# Designing a minibinder against RNA pyrophosphohydrolase

The target is a bacterial RNA pyrophosphohydrolase.

Target sequence: MIDADGFRANVGIIICNNQGQLLWTRRFGQTSWQFPQGGVHPGESAEQTMYRELYEEVGLEKDDVRILGSTQHWYKYRLPQRLIRQNSQPLCVGQKQKWFLLQLVSDESKIDFAATDHPEFDGFIWVNYWYPVRNVVNFKRDVYRSALSELMGPMFRFQMQGKTSHRPEKKHKKNGGSRHNKQEQASGGHDSGGNQQRQGNRRRRPRHPYRANNSNKESESS

Starting binder sequence: MTKEEIFEDFEENVELVKDLIEEAKEKYENGKIGLEERLIMIKDLSNHFGDAVKFFIRELRKLQ

Every structure here, and every verdict on whether binding rises, falls or holds, is computed rather than measured.

## Contacts along both helices

Q: Would D9→I together with E37→P make the binder better?

A: Probably not; it looks far worse. Binder D9, in helix 1, forms a salt bridge with target R134, while binder E37, in helix 2, rests against target F156. The variant cannot be placed reliably on the target. Isoleucine removes a charge and proline may distort the helix, so either could be responsible. The starting design remains the template, the best design so far, on which each step builds.

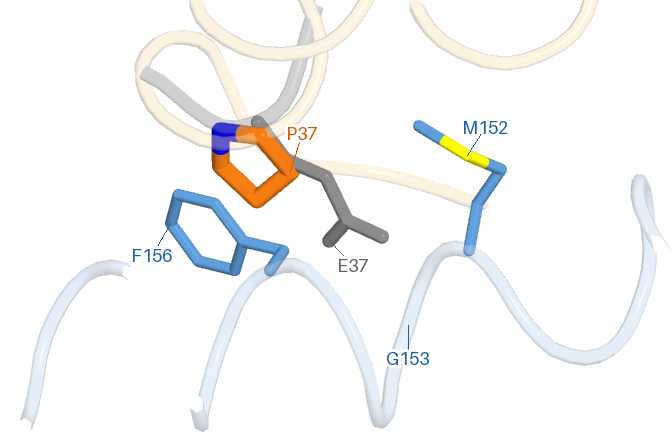
E37→P near target M152, G153 and F156, with the variant laid onto the template's pose, the old side chain gray, the new one orange and target residues blue. Throughout, dashed lines are the polar contacts of just the one model drawn; the text goes by what most predictions agree on, which may be fewer bonds.

Q: How would L45→D change the binder's engagement with the target?

A: It is predicted to weaken engagement greatly. Binder L45, in helix 2, lies against target W130, and with aspartate no dependable binding arrangement emerges. Burying a charge against an indole ring is probably costly, as is losing leucine's nonpolar fit. L45 stays.

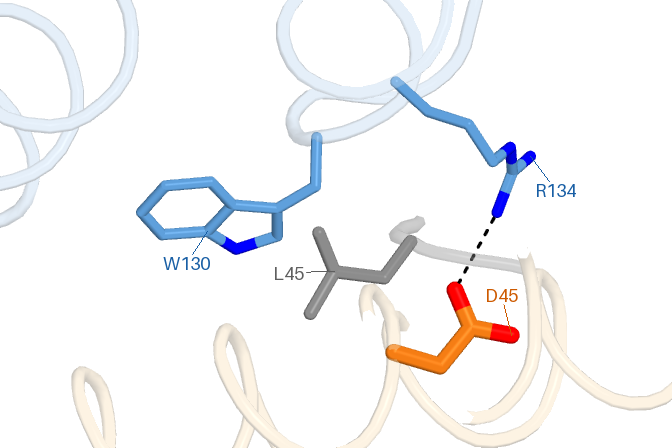
L45→D beside target W130 and R134.

Q: Does E12→Y leave the binder's predicted affinity intact?

A: No, predicted affinity drops. Binder E12, in helix 1, lies along target R134 and forms a salt bridge with it. The variant's placement is uncertain. Tyrosine can stack against arginine, but here that apparently cannot replace a negative charge. The template keeps E12.

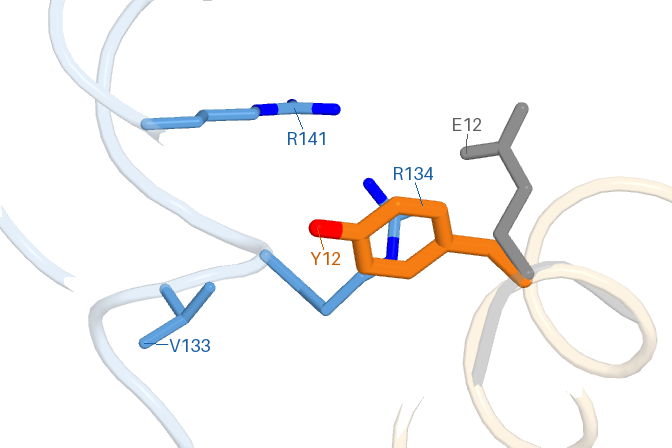
E12→Y on the template's pose, with target V133, R134 and R141.

Q: What is your best estimate: does E36→A strengthen, weaken or preserve binding?

A: It strengthens binding, by this estimate. Binder position 36, early in helix 2, touches target F156 both before and after, and the binder shifts its position. Alanine favors helices and may be a better neighbor for a phenyl ring than a charged glutamate. A36 joins the template.

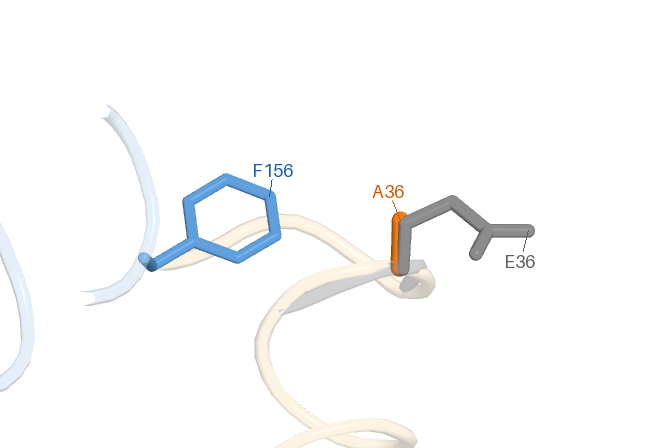
E36→A next to target F156, with the old binder laid onto the new pose.

## Helix 1 and the target's arginines

Q: Would E23→S make the binder better?

A: Probably not; it looks much worse. Binder E23 makes a salt bridge to target R145 and a hydrogen bond to target S149. With serine, the modelled complex becomes unreliable. Serine is uncharged and probably too short to reach these partners, so the template is unchanged.

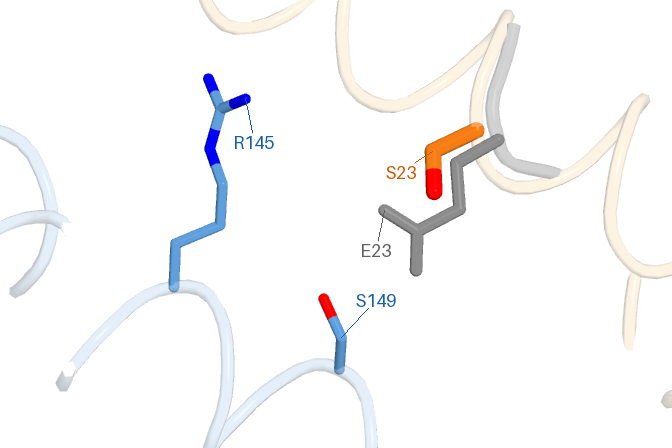
E23→S with target R145 and S149.

Q: How would D9→A alter engagement with the target?

A: It sharply weakens modelled engagement. Alanine cannot make the salt bridge from binder D9 to target R134, and the variant finds no convincing fit. Since alanine suits a helix, the missing carboxylate is the likely cause. The same loss could explain the first step, though the effect of E37→P alone remains unknown. D9 is retained.

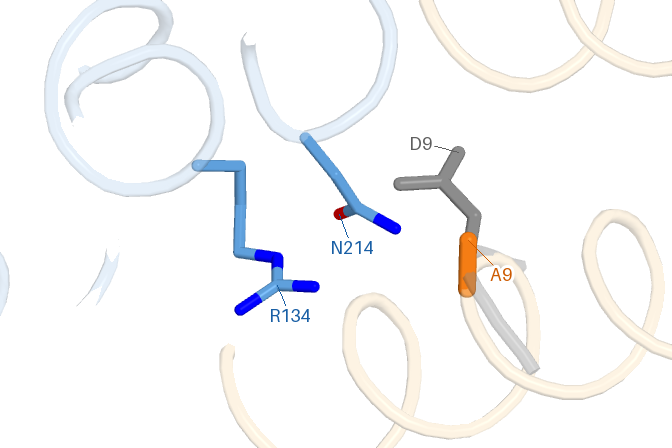
D9→A on the template's pose, near target R134 and N214.

Q: Does N13→W leave the expected affinity intact?

A: No, expected affinity falls steeply. Binder N13 touches target R134, the arginine that binder D9 and E12 also hold. The tryptophan variant has no trustworthy placement, perhaps because so large a ring crowds this polar cluster. The template keeps N13.

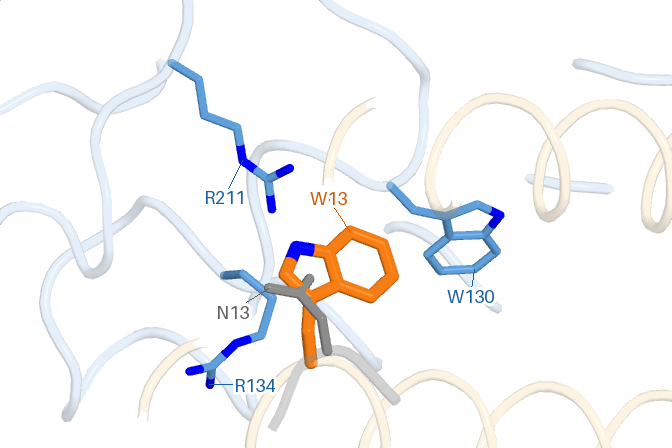
N13→W on the template's pose, among target W130, R134 and R211.

## Around the connecting loop

Q: Could you estimate whether G34→P strengthens, weakens or preserves binding?

A: It strengthens binding, according to the prediction. Binder G34, in the loop between the helices, has no lasting contact with the target. Proline meets target F156 as the binder resettles. Its ring offers nonpolar surface and restricts the backbone, and either property may help. P34 is carried forward.

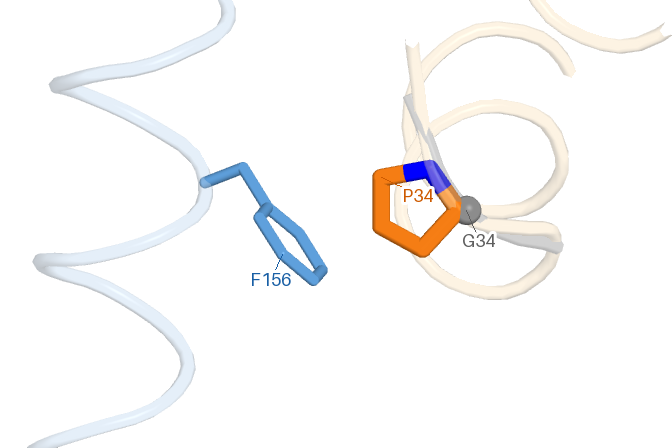
G34→P beside target F156, with the old binder laid onto the new pose.

Q: Would K27→R improve the binder?

A: Probably not; it looks worse. Binder K27, late in helix 1, only grazes target S149. Arginine makes a hydrogen bond to that residue's backbone, and the binder moves. The contacts do not explain the decline, but they show that an added hydrogen bond need not improve a design. K27 stays.

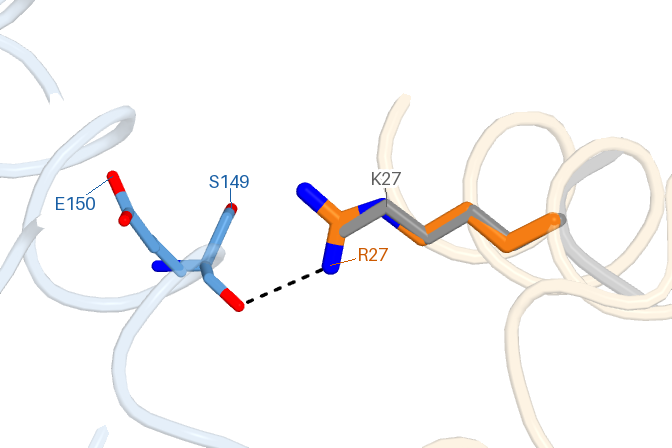
K27→R near target S149 and E150, with the old binder laid onto the new pose.

## The two helices and the surface around target W130

Q: How would K54→T together with F55→T change the binder's engagement?

A: They leave predicted engagement about the same. These binder positions lie late in helix 2 and make no persistent target contact before or after, although the pose moves. That probably explains why losing a charge and an aromatic ring matters so little. Neither mutation enters the template.

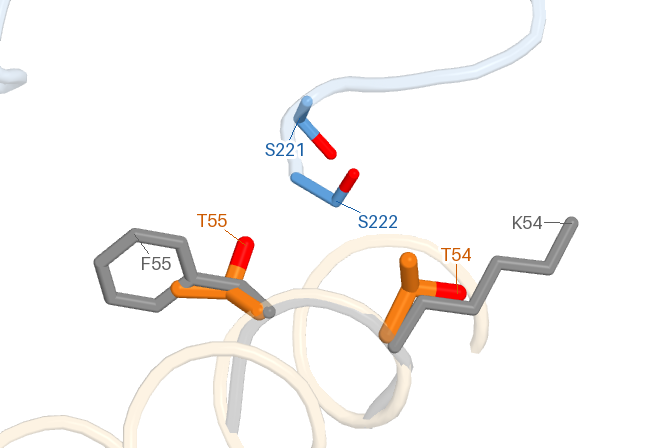
K54→T and F55→T with target S221 and S222, the old binder laid onto the new pose.

Q: Does L20→Y leave the computed affinity intact?

A: No, computed affinity drops a long way. Binder L20, in helix 1, nestles against target W130 and R145. With tyrosine, no well-defined complex is predicted. The site seems to suit a compact aliphatic side chain and may lack room for a rigid ring with a polar tip. L20 remains.

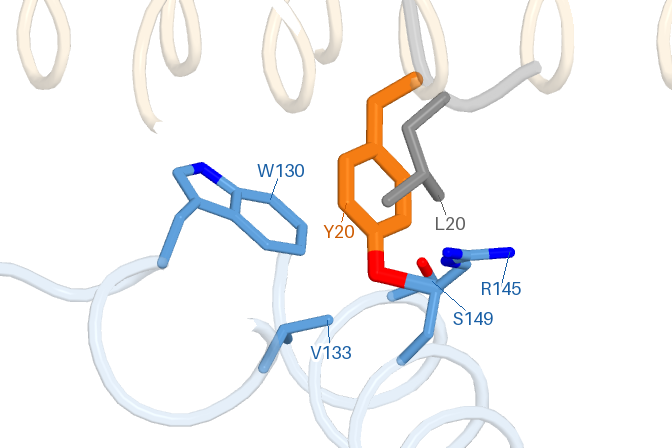
L20→Y among target W130, V133, R145 and S149.

Q: By your best estimate, does L16→P strengthen, weaken or preserve binding?

A: It weakens binding severely, by this estimate. Binder L16, in the middle of helix 1, contacts target V133, R134 and R145. The variant cannot be positioned with any certainty. Proline lacks the backbone amide hydrogen that a helix needs, so it probably disturbs the helix as well as removing leucine's contacts. The template keeps L16.

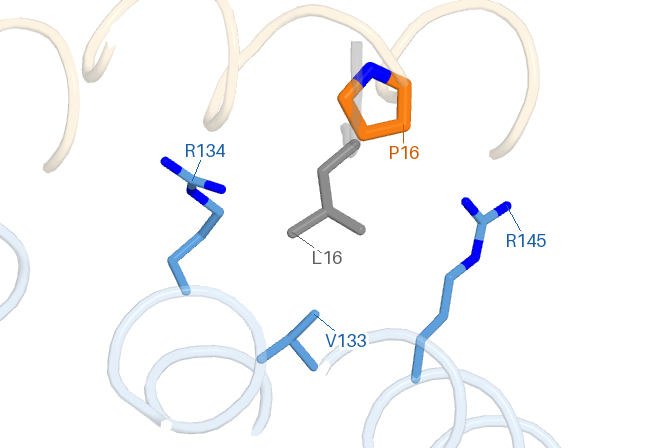
L16→P on the template's pose, with target V133, R134 and R145.

Q: Would F55→L make the binder better?

A: Probably not; it looks unchanged. The binder shifts, but neither side chain at this helix 2 position stays in touch with the target. As with the paired threonines, the result suggests that binder position 55 contributes little to the interface. The template retains F55.

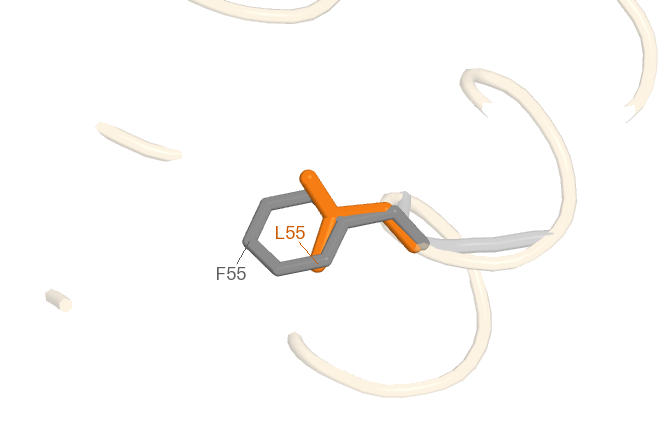
F55→L with the old binder laid onto the new pose and no target residue close enough to draw.

## Helix 2 and the target's aromatic and methionine side chains

Q: How would M41→W affect engagement with the target?

A: It is predicted to strengthen engagement. Binder M41 sits against target W130 and M152. Tryptophan keeps those partners and also reaches target S149. As the pose adjusts, binder I40 gains contact with target M152, and binder D44 with target Y129. The broad indole probably fills this largely nonpolar surface better and may help seat the helix. W41 joins the template.

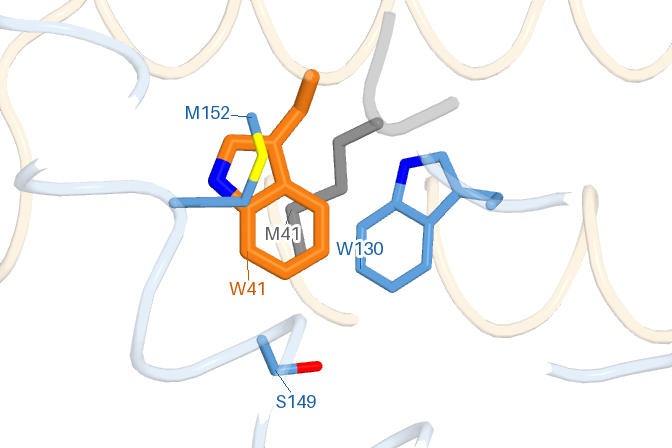
M41→W against target W130, S149 and M152.

Q: Does L45→F leave the predicted affinity intact?

A: No, predicted affinity falls sharply. Binder L45 contacts target W130, and phenylalanine yields no reliable pose. Aspartate also fares badly here, so the position appears to need the right size and shape as well as nonpolar character. L45 is kept.

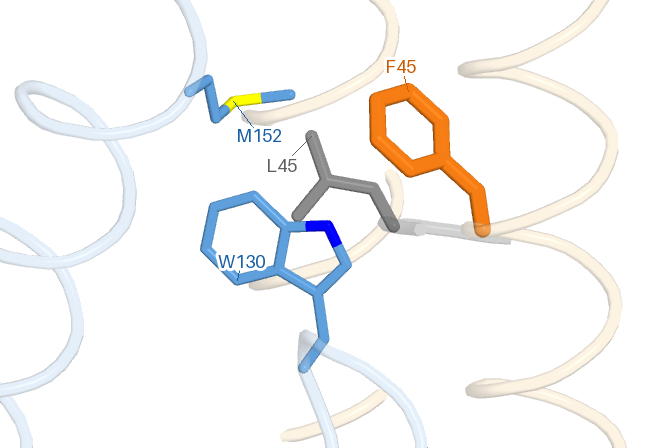
L45→F near target W130 and M152.

Q: Could you estimate whether I40→F together with D44→Q strengthens, weakens or preserves binding?

A: The pair strengthens binding, by this estimate. Binder I40 touches target M152 and F156, and in a shifted pose phenylalanine extends that contact to target M155 and Q159. Binder position 44 leans on target Y129 both before and after. Wider nonpolar coverage may help, as may removing a charge beside the tyrosine ring, but this step cannot separate the two. Both mutations enter the template.

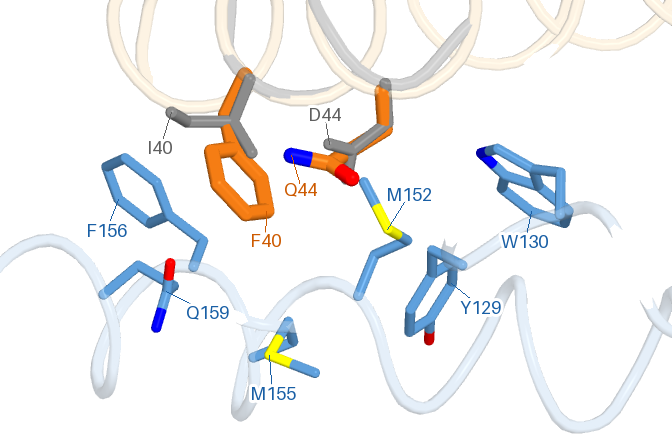
I40→F and D44→Q with target Y129, W130, M152, M155, F156 and Q159, the old binder laid onto the new pose.

## The whole interface

The best design overall carries G34→P, E36→A, I40→F, M41→W and D44→Q. It is predicted to be far better than the starting binder, and its interface is modelled with confidence.

Final binder sequence: MTKEEIFEDFEENVELVKDLIEEAKEKYENGKIPLAERLFWIKQLSNHFGDAVKFFIRELRKLQ

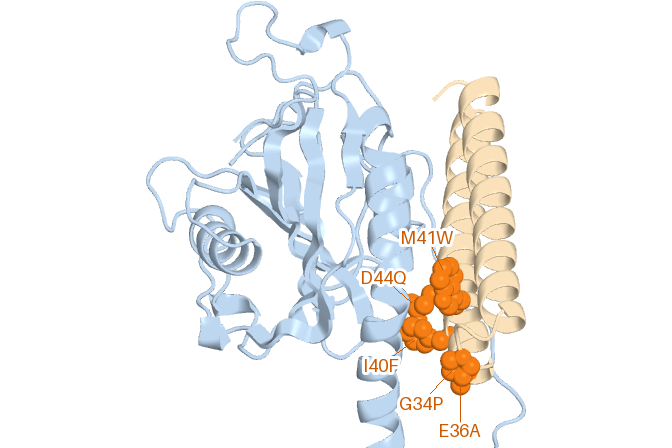
The final complex, with the target pale blue, the binder pale orange and the side chains that differ from the start shown as orange spheres.

On helix 1, the predictions favor acidic side chains facing the target's arginines. Binder D9 and E12 pair with target R134, and D9 also reaches target R211 in the final model. Binder D19 and E23 pair with target R145, although D19 is never varied. Between these groups, the favored residues are a modestly sized N13 and the leucines L16 and L20, which lie against target V133 and W130 respectively.

On helix 2, the predictions favor large aromatics facing the target's nonpolar patch: binder W41 against target W130 and M152, and binder F40 against target M152, M155 and F156. F40 is assessed only alongside the neutral Q44. Binder position 45 does best as leucine among the residues tried. Nearby, binder H48 touches target W130 and binder N47 and D51 meet target N128, but their importance is untested. At the loop end, a small A36 and a rigid P34 are favored, although P34 is not among the binder's steady contacts in the final model.

The predictions argue against removing the acids at binder positions 9, 12 and 23, placing bulky rings at 13, 20 or 45, putting aspartate at 45 or arginine at 27, and introducing proline in the middle of helix 1. The mutations tried at binder positions 54 and 55, away from the contact surface, make little predicted difference.